# Designing a minibinder against a polymerase nucleotidyl transferase domain

A phenylalanine sits on a proline-rich loop at one edge of this site, next to a strand and a helix bearing several charged side chains. The target is a polymerase nucleotidyl transferase domain-containing protein, and the binder has 83 residues. All structures and outcomes here are computed predictions, not measurements, and real binding may differ.

Target sequence: MRKNLVDISLRLHKEKRKYFENYKIYCKRIKEIAESILGEVKVLVFGSVIKNKHQPTSDIDVLIISENLPQNFDERARIRTEIKSKIAPFSPFQIHLSTPEEFDNWYKNFLKDEYEEV

Starting binder: QDDDVKAMVQIIREPFGDNEFEYILFGYVRGPKEKARKAFKELLEELKEYAKKYGAVDGFSLFKRKSGDIEEKFAEIRVVRKN

Predicted structure:
């Protein structure tokens, strides 16, 4: 058939517009999902979306901070995957996971004060 | 039209100890079982090629979920920066 089975490149979809226009509502849902998995969390949104400079290929960066975050990569990957799958796997949300220590040591310097708390 | 196979890739850069970065290559495929399996195999090959550009593969995680006739397949590849 003439239709491609897989399109691996990121593509602009009209459906993605709703996520950028309503990212605050979706981020609250992400926080609720993260709480169900990790307990108490702090959630920050950063990147081009909060600066109103997003492009068609942009992502919405969401940082989830939890003391209960496991250290092992496989366990972190499962948590990220579960959150992505529950909110909308095809959405432009990019899920970052961090402990409070990792935030203080690494993310805090990257973000400065260019973020919104959910 | 969108009842066939859909695929997505994300490249996530995260700080990781000692002022180093890691990359997480995230891949996702959704579709009917046989089509999703075929597409996912192709996606994995592309992700492995992308990983070579970013450094050394240091982790690999696969996850699958099924809902009715639809299968969802996830891949995460951890790549650490080369010195």

Each variant is made from the best design so far, called the incumbent, and compared with it. Substituted residues always belong to the binder.

## 1. Ile12 to Arg, Glu46 to Gln

Problem: Are Ile12 to Arg and Glu46 to Gln together neutral for binding?

Solution: No, they are predicted to be highly detrimental, and the incumbent stays. Ile12, on the first strand, lies against target Gln94, while helical Glu46 has no stable contact. The variant has no reliable bound position. A long, charged replacement for Ile12 is the likelier cause, though neither substitution is tested alone.

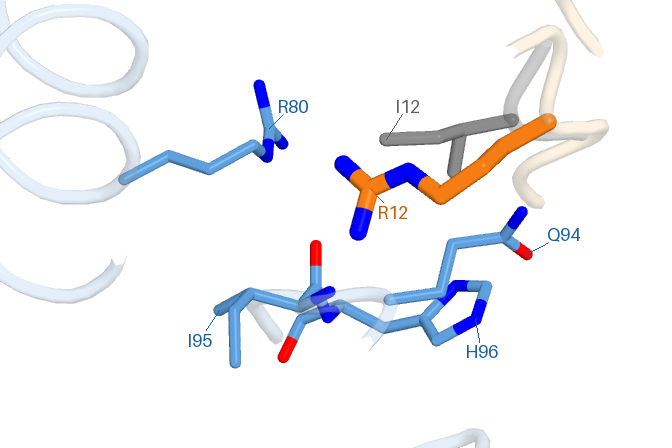
Ile12 to Arg, overlaid on the earlier pose near target Arg80, Gln94 and His96, with the old side chain gray, the new one orange and target residues blue. Only one of the repeated predictions is pictured each time, with dashes for its possible hydrogen bonds; the text follows the consensus of the predictions, so the two can differ.

## 2. Pro15 to Val, Phe21 to Arg, Leu43 to Asn

Problem: Do Pro15 to Val, Phe21 to Arg and Leu43 to Asn give the target a stronger partner?

Solution: No, a far weaker one is predicted, so the variant is dropped. In the incumbent, Pro15 nestles against target Trp106, Tyr107 and Phe110, and Phe21 also meets Phe110. The variant cannot be placed with confidence. It may lose its fit to this aromatic patch, and polar Asn43, away from the interface, could unsettle the fold.

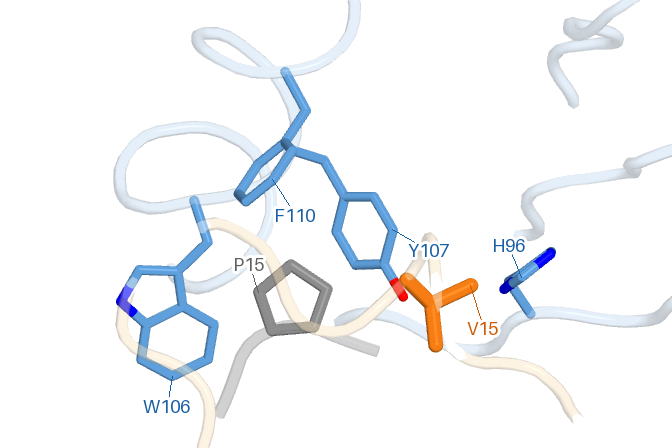
Pro15 to Val, overlaid on the earlier pose beside target Trp106, Tyr107 and Phe110.

## 3. Tyr28 to Arg, Glu76 to Lys

Problem: Do Tyr28 to Arg and Glu76 to Lys compromise recognition of the target?

Solution: Yes, predicted recognition suffers severely, and the incumbent holds. Tyr28, on the second strand, covers target Pro89 and Phe90. Glu76, on the fourth, forms a salt bridge with target Arg80 and a hydrogen bond to Thr81. No convincing complex emerges afterward, perhaps because an aromatic contact goes just as a positive charge arrives beside that arginine.

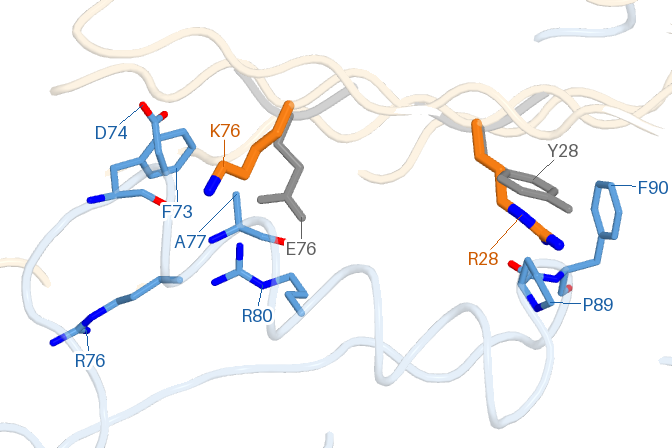
Glu76 to Lys and Tyr28 to Arg, overlaid on the earlier pose near target Arg80, Pro89 and Phe90.

## 4. Ile11 to Val, Phe60 to Ile

Problem: Do Ile11 to Val and Phe60 to Ile improve or worsen binding?

Solution: They improve predicted binding, and this variant becomes the incumbent. Position 11 keeps its backbone hydrogen bond to target Gln94. Position 60, on the third strand, only grazes target Phe73 and Asp74 before and after. The contacts do not explain the gain.

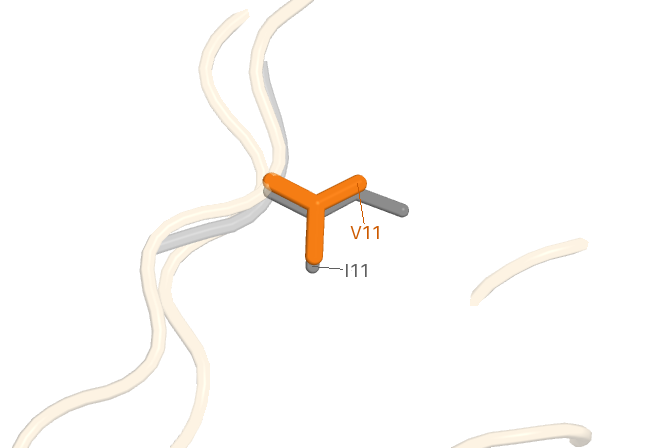
Ile11 to Val, with no target residue near enough to be drawn.

## 5. Lys6 to Arg, Phe16 to Tyr, Arg78 to Pro

Problem: Evaluate Lys6 to Arg, Phe16 to Tyr and Arg78 to Pro: better binder, worse binder, or equivalent?

Solution: A much worse binder is predicted, and none is kept. Lys6 rests on target Phe90, Phe16 brushes Trp106, and Arg78 leans on Phe73. The variant's placement is uncertain. The first two substitutions are conservative, so suspicion falls on proline, which lacks a backbone hydrogen-bond donor and may distort the fourth strand.

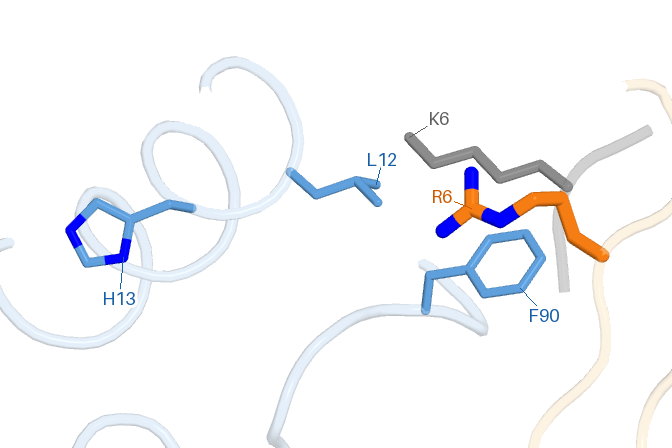
Lys6 to Arg near target Leu12, His13 and Phe90.

## 6. Glu14 to Ser, Pro15 to Phe, Arg78 to Val

Problem: Is combining Glu14 to Ser, Pro15 to Phe and Arg78 to Val a neutral change?

Solution: No, it is expected to be very harmful, leaving the incumbent in place. Glu14 pairs with the charge of target Arg80, touches His96 and hydrogen-bonds to Tyr107. Pro15 meets target Trp106 and Tyr107, and binder Arg78 meets target Phe73. The variant finds no dependable pose. Serine and valine may be too short, or phenylalanine too bulky.

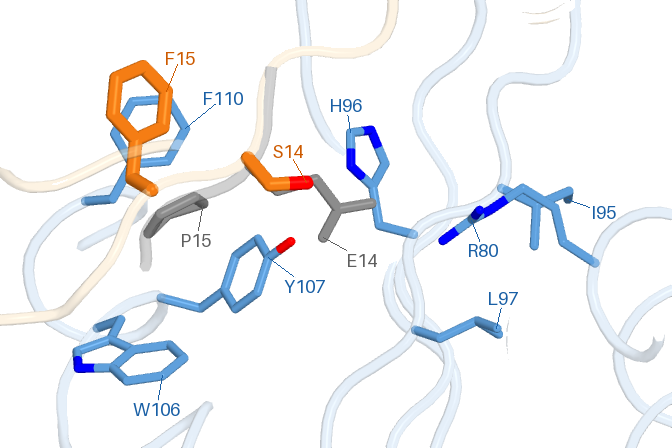
Glu14 to Ser and Pro15 to Phe, overlaid on the earlier pose near target Arg80, His96, Trp106 and Tyr107.

## 7. Lys6 to Arg, Glu14 to Gln

Problem: Do Lys6 to Arg and Glu14 to Gln offer the target a stronger partner than the incumbent?

Solution: Yes, a stronger one is predicted, and both carry forward. Arg6 keeps the contact with target Phe90 and adds a salt bridge to Glu15, despite the like charge of target Arg11 nearby. Gln14 trades glutamate's contacts for a hydrogen bond to target Arg80, and binder Ile12 gains contact with target His96. Either substitution could be responsible.

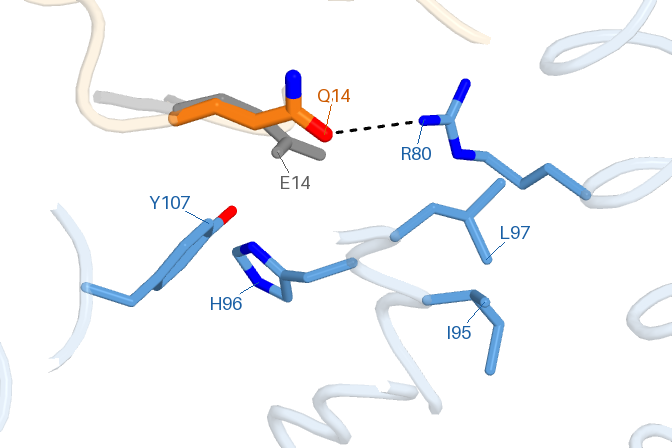
Glu14 to Gln among target Arg80, His96 and Tyr107.

## 8. Phe26 to Ile, Phe74 to Met

Problem: Do Phe26 to Ile and Phe74 to Met impair recognition?

Solution: Yes, modelled recognition is weaker, and both are discarded. Phe26, on the second strand, lies against target Lys84, whereas Ile26 merely skims Arg80. Phe74 spans target Thr81 and Ser85, but Met74 retains only Thr81. Binder Gln14 also loses its hydrogen bond to target Arg80. Flat rings seem to cover this helix better.

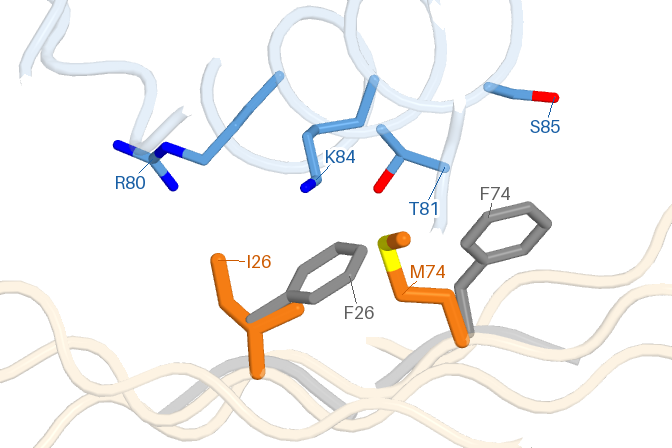
Phe74 to Met and Phe26 to Ile opposite target Arg80, Thr81, Lys84 and Ser85.

## 9. Glu76 to Gln

Problem: Does Glu76 to Gln improve or worsen binding to the target?

Solution: It greatly improves predicted binding and gives a new incumbent. The salt bridge to target Arg80 becomes a hydrogen bond, the bond to Thr81 persists, and a new one reaches the backbone of Ala77. Binder Phe26 now contacts target Arg80, and binder Ser61 contacts target Phe73. An amide can both donate and accept hydrogen bonds, so it probably satisfies this spot more fully than a carboxylate.

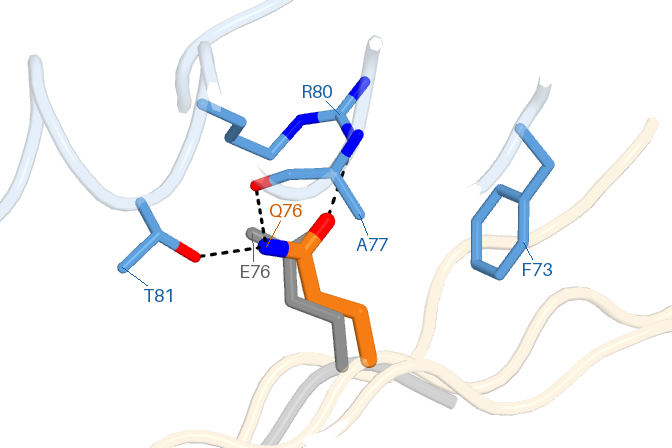
Glu76 to Gln beside target Phe73, Ala77, Arg80 and Thr81.

## 10. Ser61 to Ala, Arg65 to Lys, Phe74 to Tyr

Problem: Do Ser61 to Ala, Arg65 to Lys and Phe74 to Tyr make a better, worse or equivalent binder?

Solution: A better binder is predicted, and all three join the incumbent. On the third strand, Ala61 stays against target Phe73, while position 65 exchanges a hydrogen bond to target Ser85 for a salt bridge with Glu82. Tyr74 keeps the ring's contacts, reaches target Pro89 and hydrogen-bonds to Ser85. The new polar contacts may help, but their shares cannot be separated.

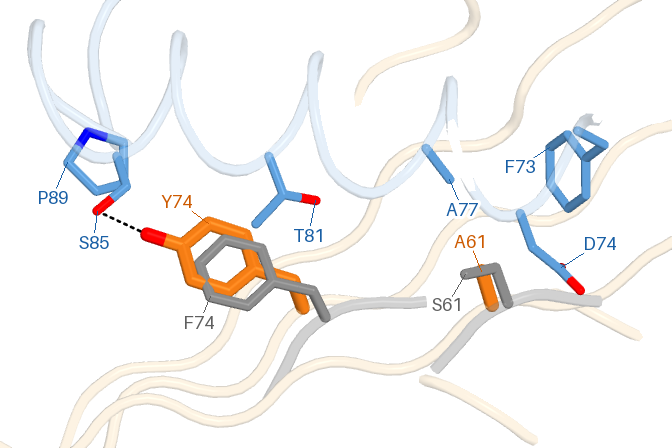
Phe74 to Tyr and Ser61 to Ala near target Phe73, Thr81, Ser85 and Pro89.

## 11. Val5 to Phe, Phe26 to His

Problem: Are Val5 to Phe and Phe26 to His neutral as far as binding goes?

Solution: No, the computed effect is strongly detrimental, and the incumbent remains. Loop position 5 has no lasting target contact either way. Phe26 lies along target Arg80 and Lys84, while His26 only just reaches Arg80. Binder Lys65 loses its salt bridge and Tyr74 its hydrogen bond. A smaller, more polar ring may fit the nonpolar stems of those basic target residues poorly.

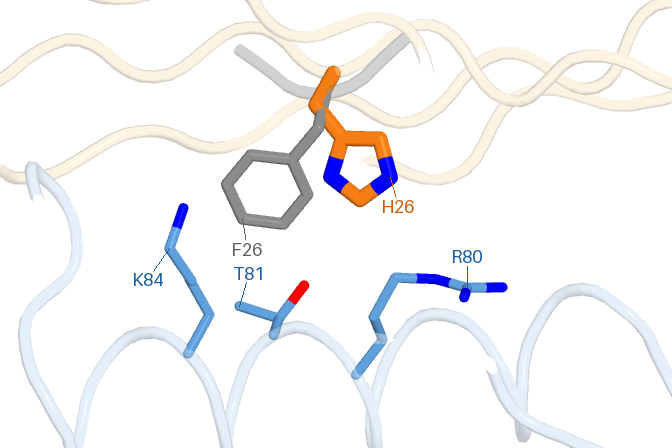
Phe26 to His facing target Arg80, Thr81 and Lys84.

## 12. Val11 to Ile

Problem: Does Val11 to Ile give the target a stronger partner?

Solution: No, a roughly equivalent one is predicted, so Val11 stays. Both residues hydrogen-bond to target Gln94 through the backbone, which presumably makes an extra carbon unimportant. This hints that Ile60 drove the gain in variant 4, although the surrounding sequence has since changed.

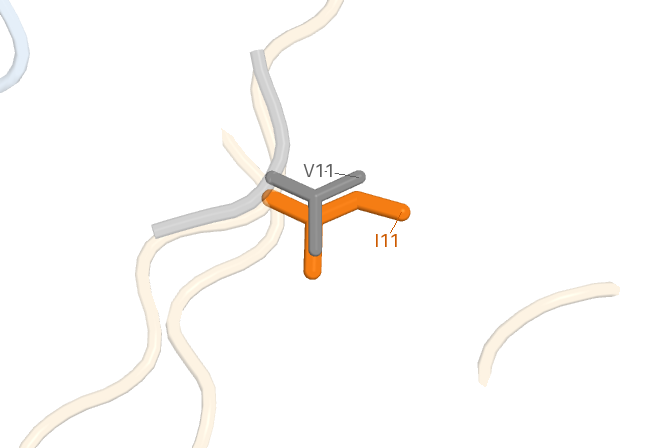
Val11 to Ile, with no target residue within drawing range.

## 13. Gln76 to Lys

Problem: Does Gln76 to Lys compromise recognition of the target?

Solution: Yes, drastically so in the prediction, and Gln76 is retained. Glutamine hydrogen-bonds to target Ala77, Arg80 and Thr81, whereas the lysine variant has no credible docked arrangement. Lysine cannot accept hydrogen bonds through its charged tip and probably repels that arginine. This substitution alone could account for the outcome of variant 3.

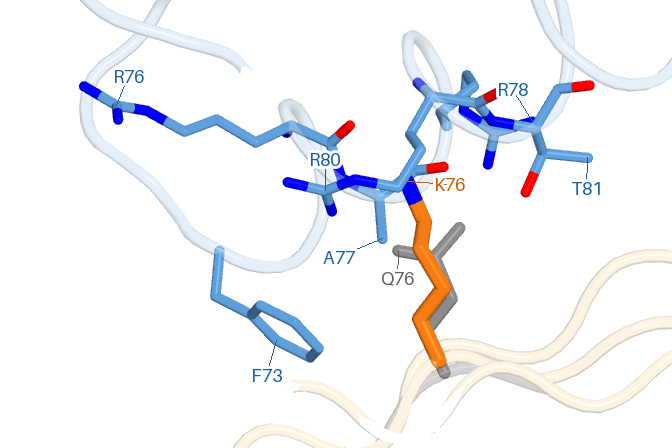
Gln76 to Lys, overlaid on the earlier pose near target Arg76, Ala77, Arg80 and Thr81.

## 14. Ile12 to Thr, Arg30 to Ile, Ala61 to Val

Problem: Do Ile12 to Thr, Arg30 to Ile and Ala61 to Val help or hurt binding?

Solution: They hurt predicted binding badly and are set aside. Thr12 still meets target Gln94 and His96, and Ile30 still meets Phe90. Val61 extends beyond target Phe73 to Asp74 and Ala77. Binder Phe26 loses target Arg80, and Lys65 swaps its salt bridge for a hydrogen bond to target Ser85. Valine may nudge the sheet out of position, but the contacts give no firm explanation.

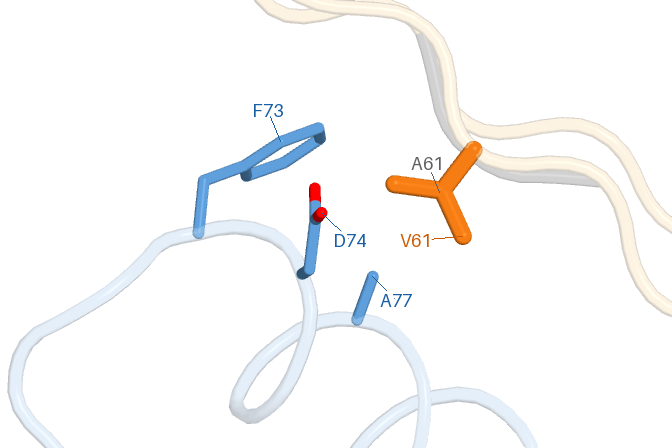
Ala61 to Val against target Phe73, Asp74 and Ala77.

## 15. Met8 to Glu, Phe16 to Arg

Problem: Evaluate Met8 to Glu with Phe16 to Arg: better, worse or equivalent?

Solution: About equivalent in predicted binding, so the incumbent stands. Glu8 preserves methionine's contact with target Phe90 and adds a salt bridge to target Lys16. Binder Arg16 sits more fully on target Trp106 than phenylalanine does. However, binder Gln14 loses target Arg80 and Tyr107, and Pro15 loses Trp106. Gains and losses appear to cancel.

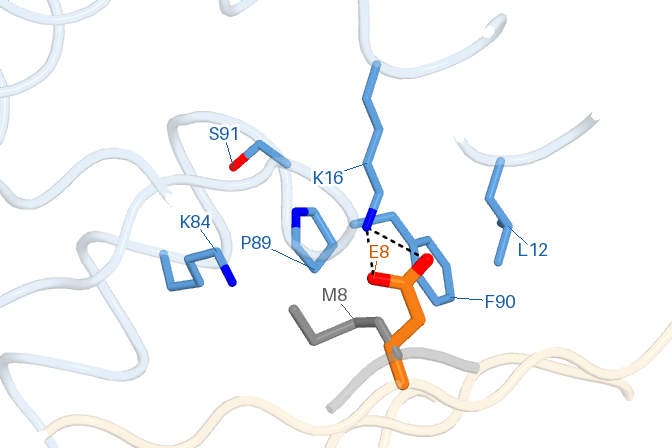
Met8 to Glu near target Lys16, Lys84 and Phe90.

## 16. Arg6 to Tyr, Glu46 to Tyr, Gln76 to Phe

Problem: Is the combination of Arg6 to Tyr, Glu46 to Tyr and Gln76 to Phe neutral?

Solution: No, it is predicted to do serious harm and is not adopted. Tyr6 gives up target Glu15 and Phe90 for a faint touch on Ile8. Position 46 loses a marginal contact with target Leu5. Phe76 lies against target Phe73, Ala77, Arg80 and Thr81 without glutamine's hydrogen bonds, and binder Tyr74 loses its bond to target Ser85. Added nonpolar contact apparently cannot replace these polar links.

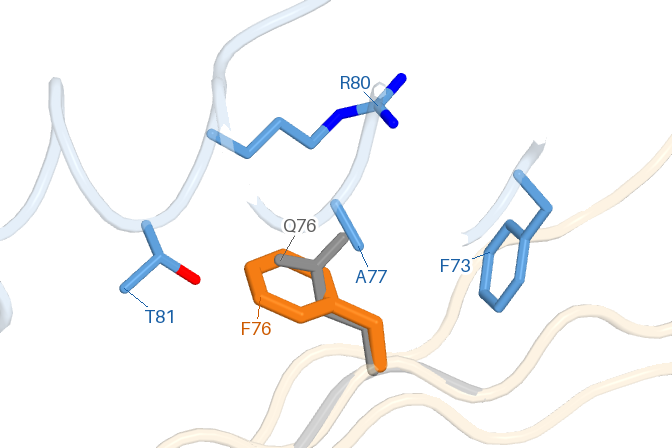
Gln76 to Phe among target Phe73, Ala77, Arg80 and Thr81.

## The resulting design

Variant 10 is the best overall, with a confidently modelled interface and far better predicted binding than the start. Its accumulated substitutions give it Arg6, Val11, Gln14, Ile60, Ala61, Lys65, Tyr74 and Gln76.

Final binder: QDDDVRAMVQVIRQPFGDNEFEYILFGYVRGPKEKARKAFKELLEELKEYAKKYGAVDGIALFKKKSGDIEEKYAQIRVVRKN

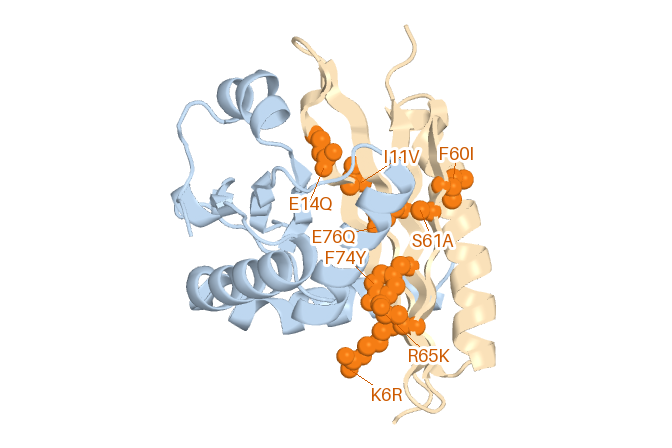
The whole final complex, with the target pale blue, the binder pale orange and side chains that differ from the start as orange spheres.

## What this target wants from a binder

The predictions most clearly favor glutamine at binder position 76, hydrogen-bonding to target Ala77, Arg80 and Thr81. It outperforms glutamate, and lysine there is strongly disfavored.

The remaining preferences rest largely on grouped substitutions and modelled contacts. Along the same target helix, they favor Phe26 and Tyr74 as broad rings, a small residue at 61, Gln14 toward target Arg80, and Lys65 toward target Glu82. Binder Arg6, Met8, Tyr28 and Arg30 surround target Phe90, with Arg6 also reaching target Glu15. Binder Pro15 and Phe21 cover the target's aromatic patch, while nonpolar Ile12 lies against target Gln94 and His96. Position 11 bonds through its backbone and accepts valine or isoleucine.

The predictions argue against shrinking the ring at 26, replacing Pro15 or Arg78, or trading the polar links at 6 and 76 for aromatic bulk.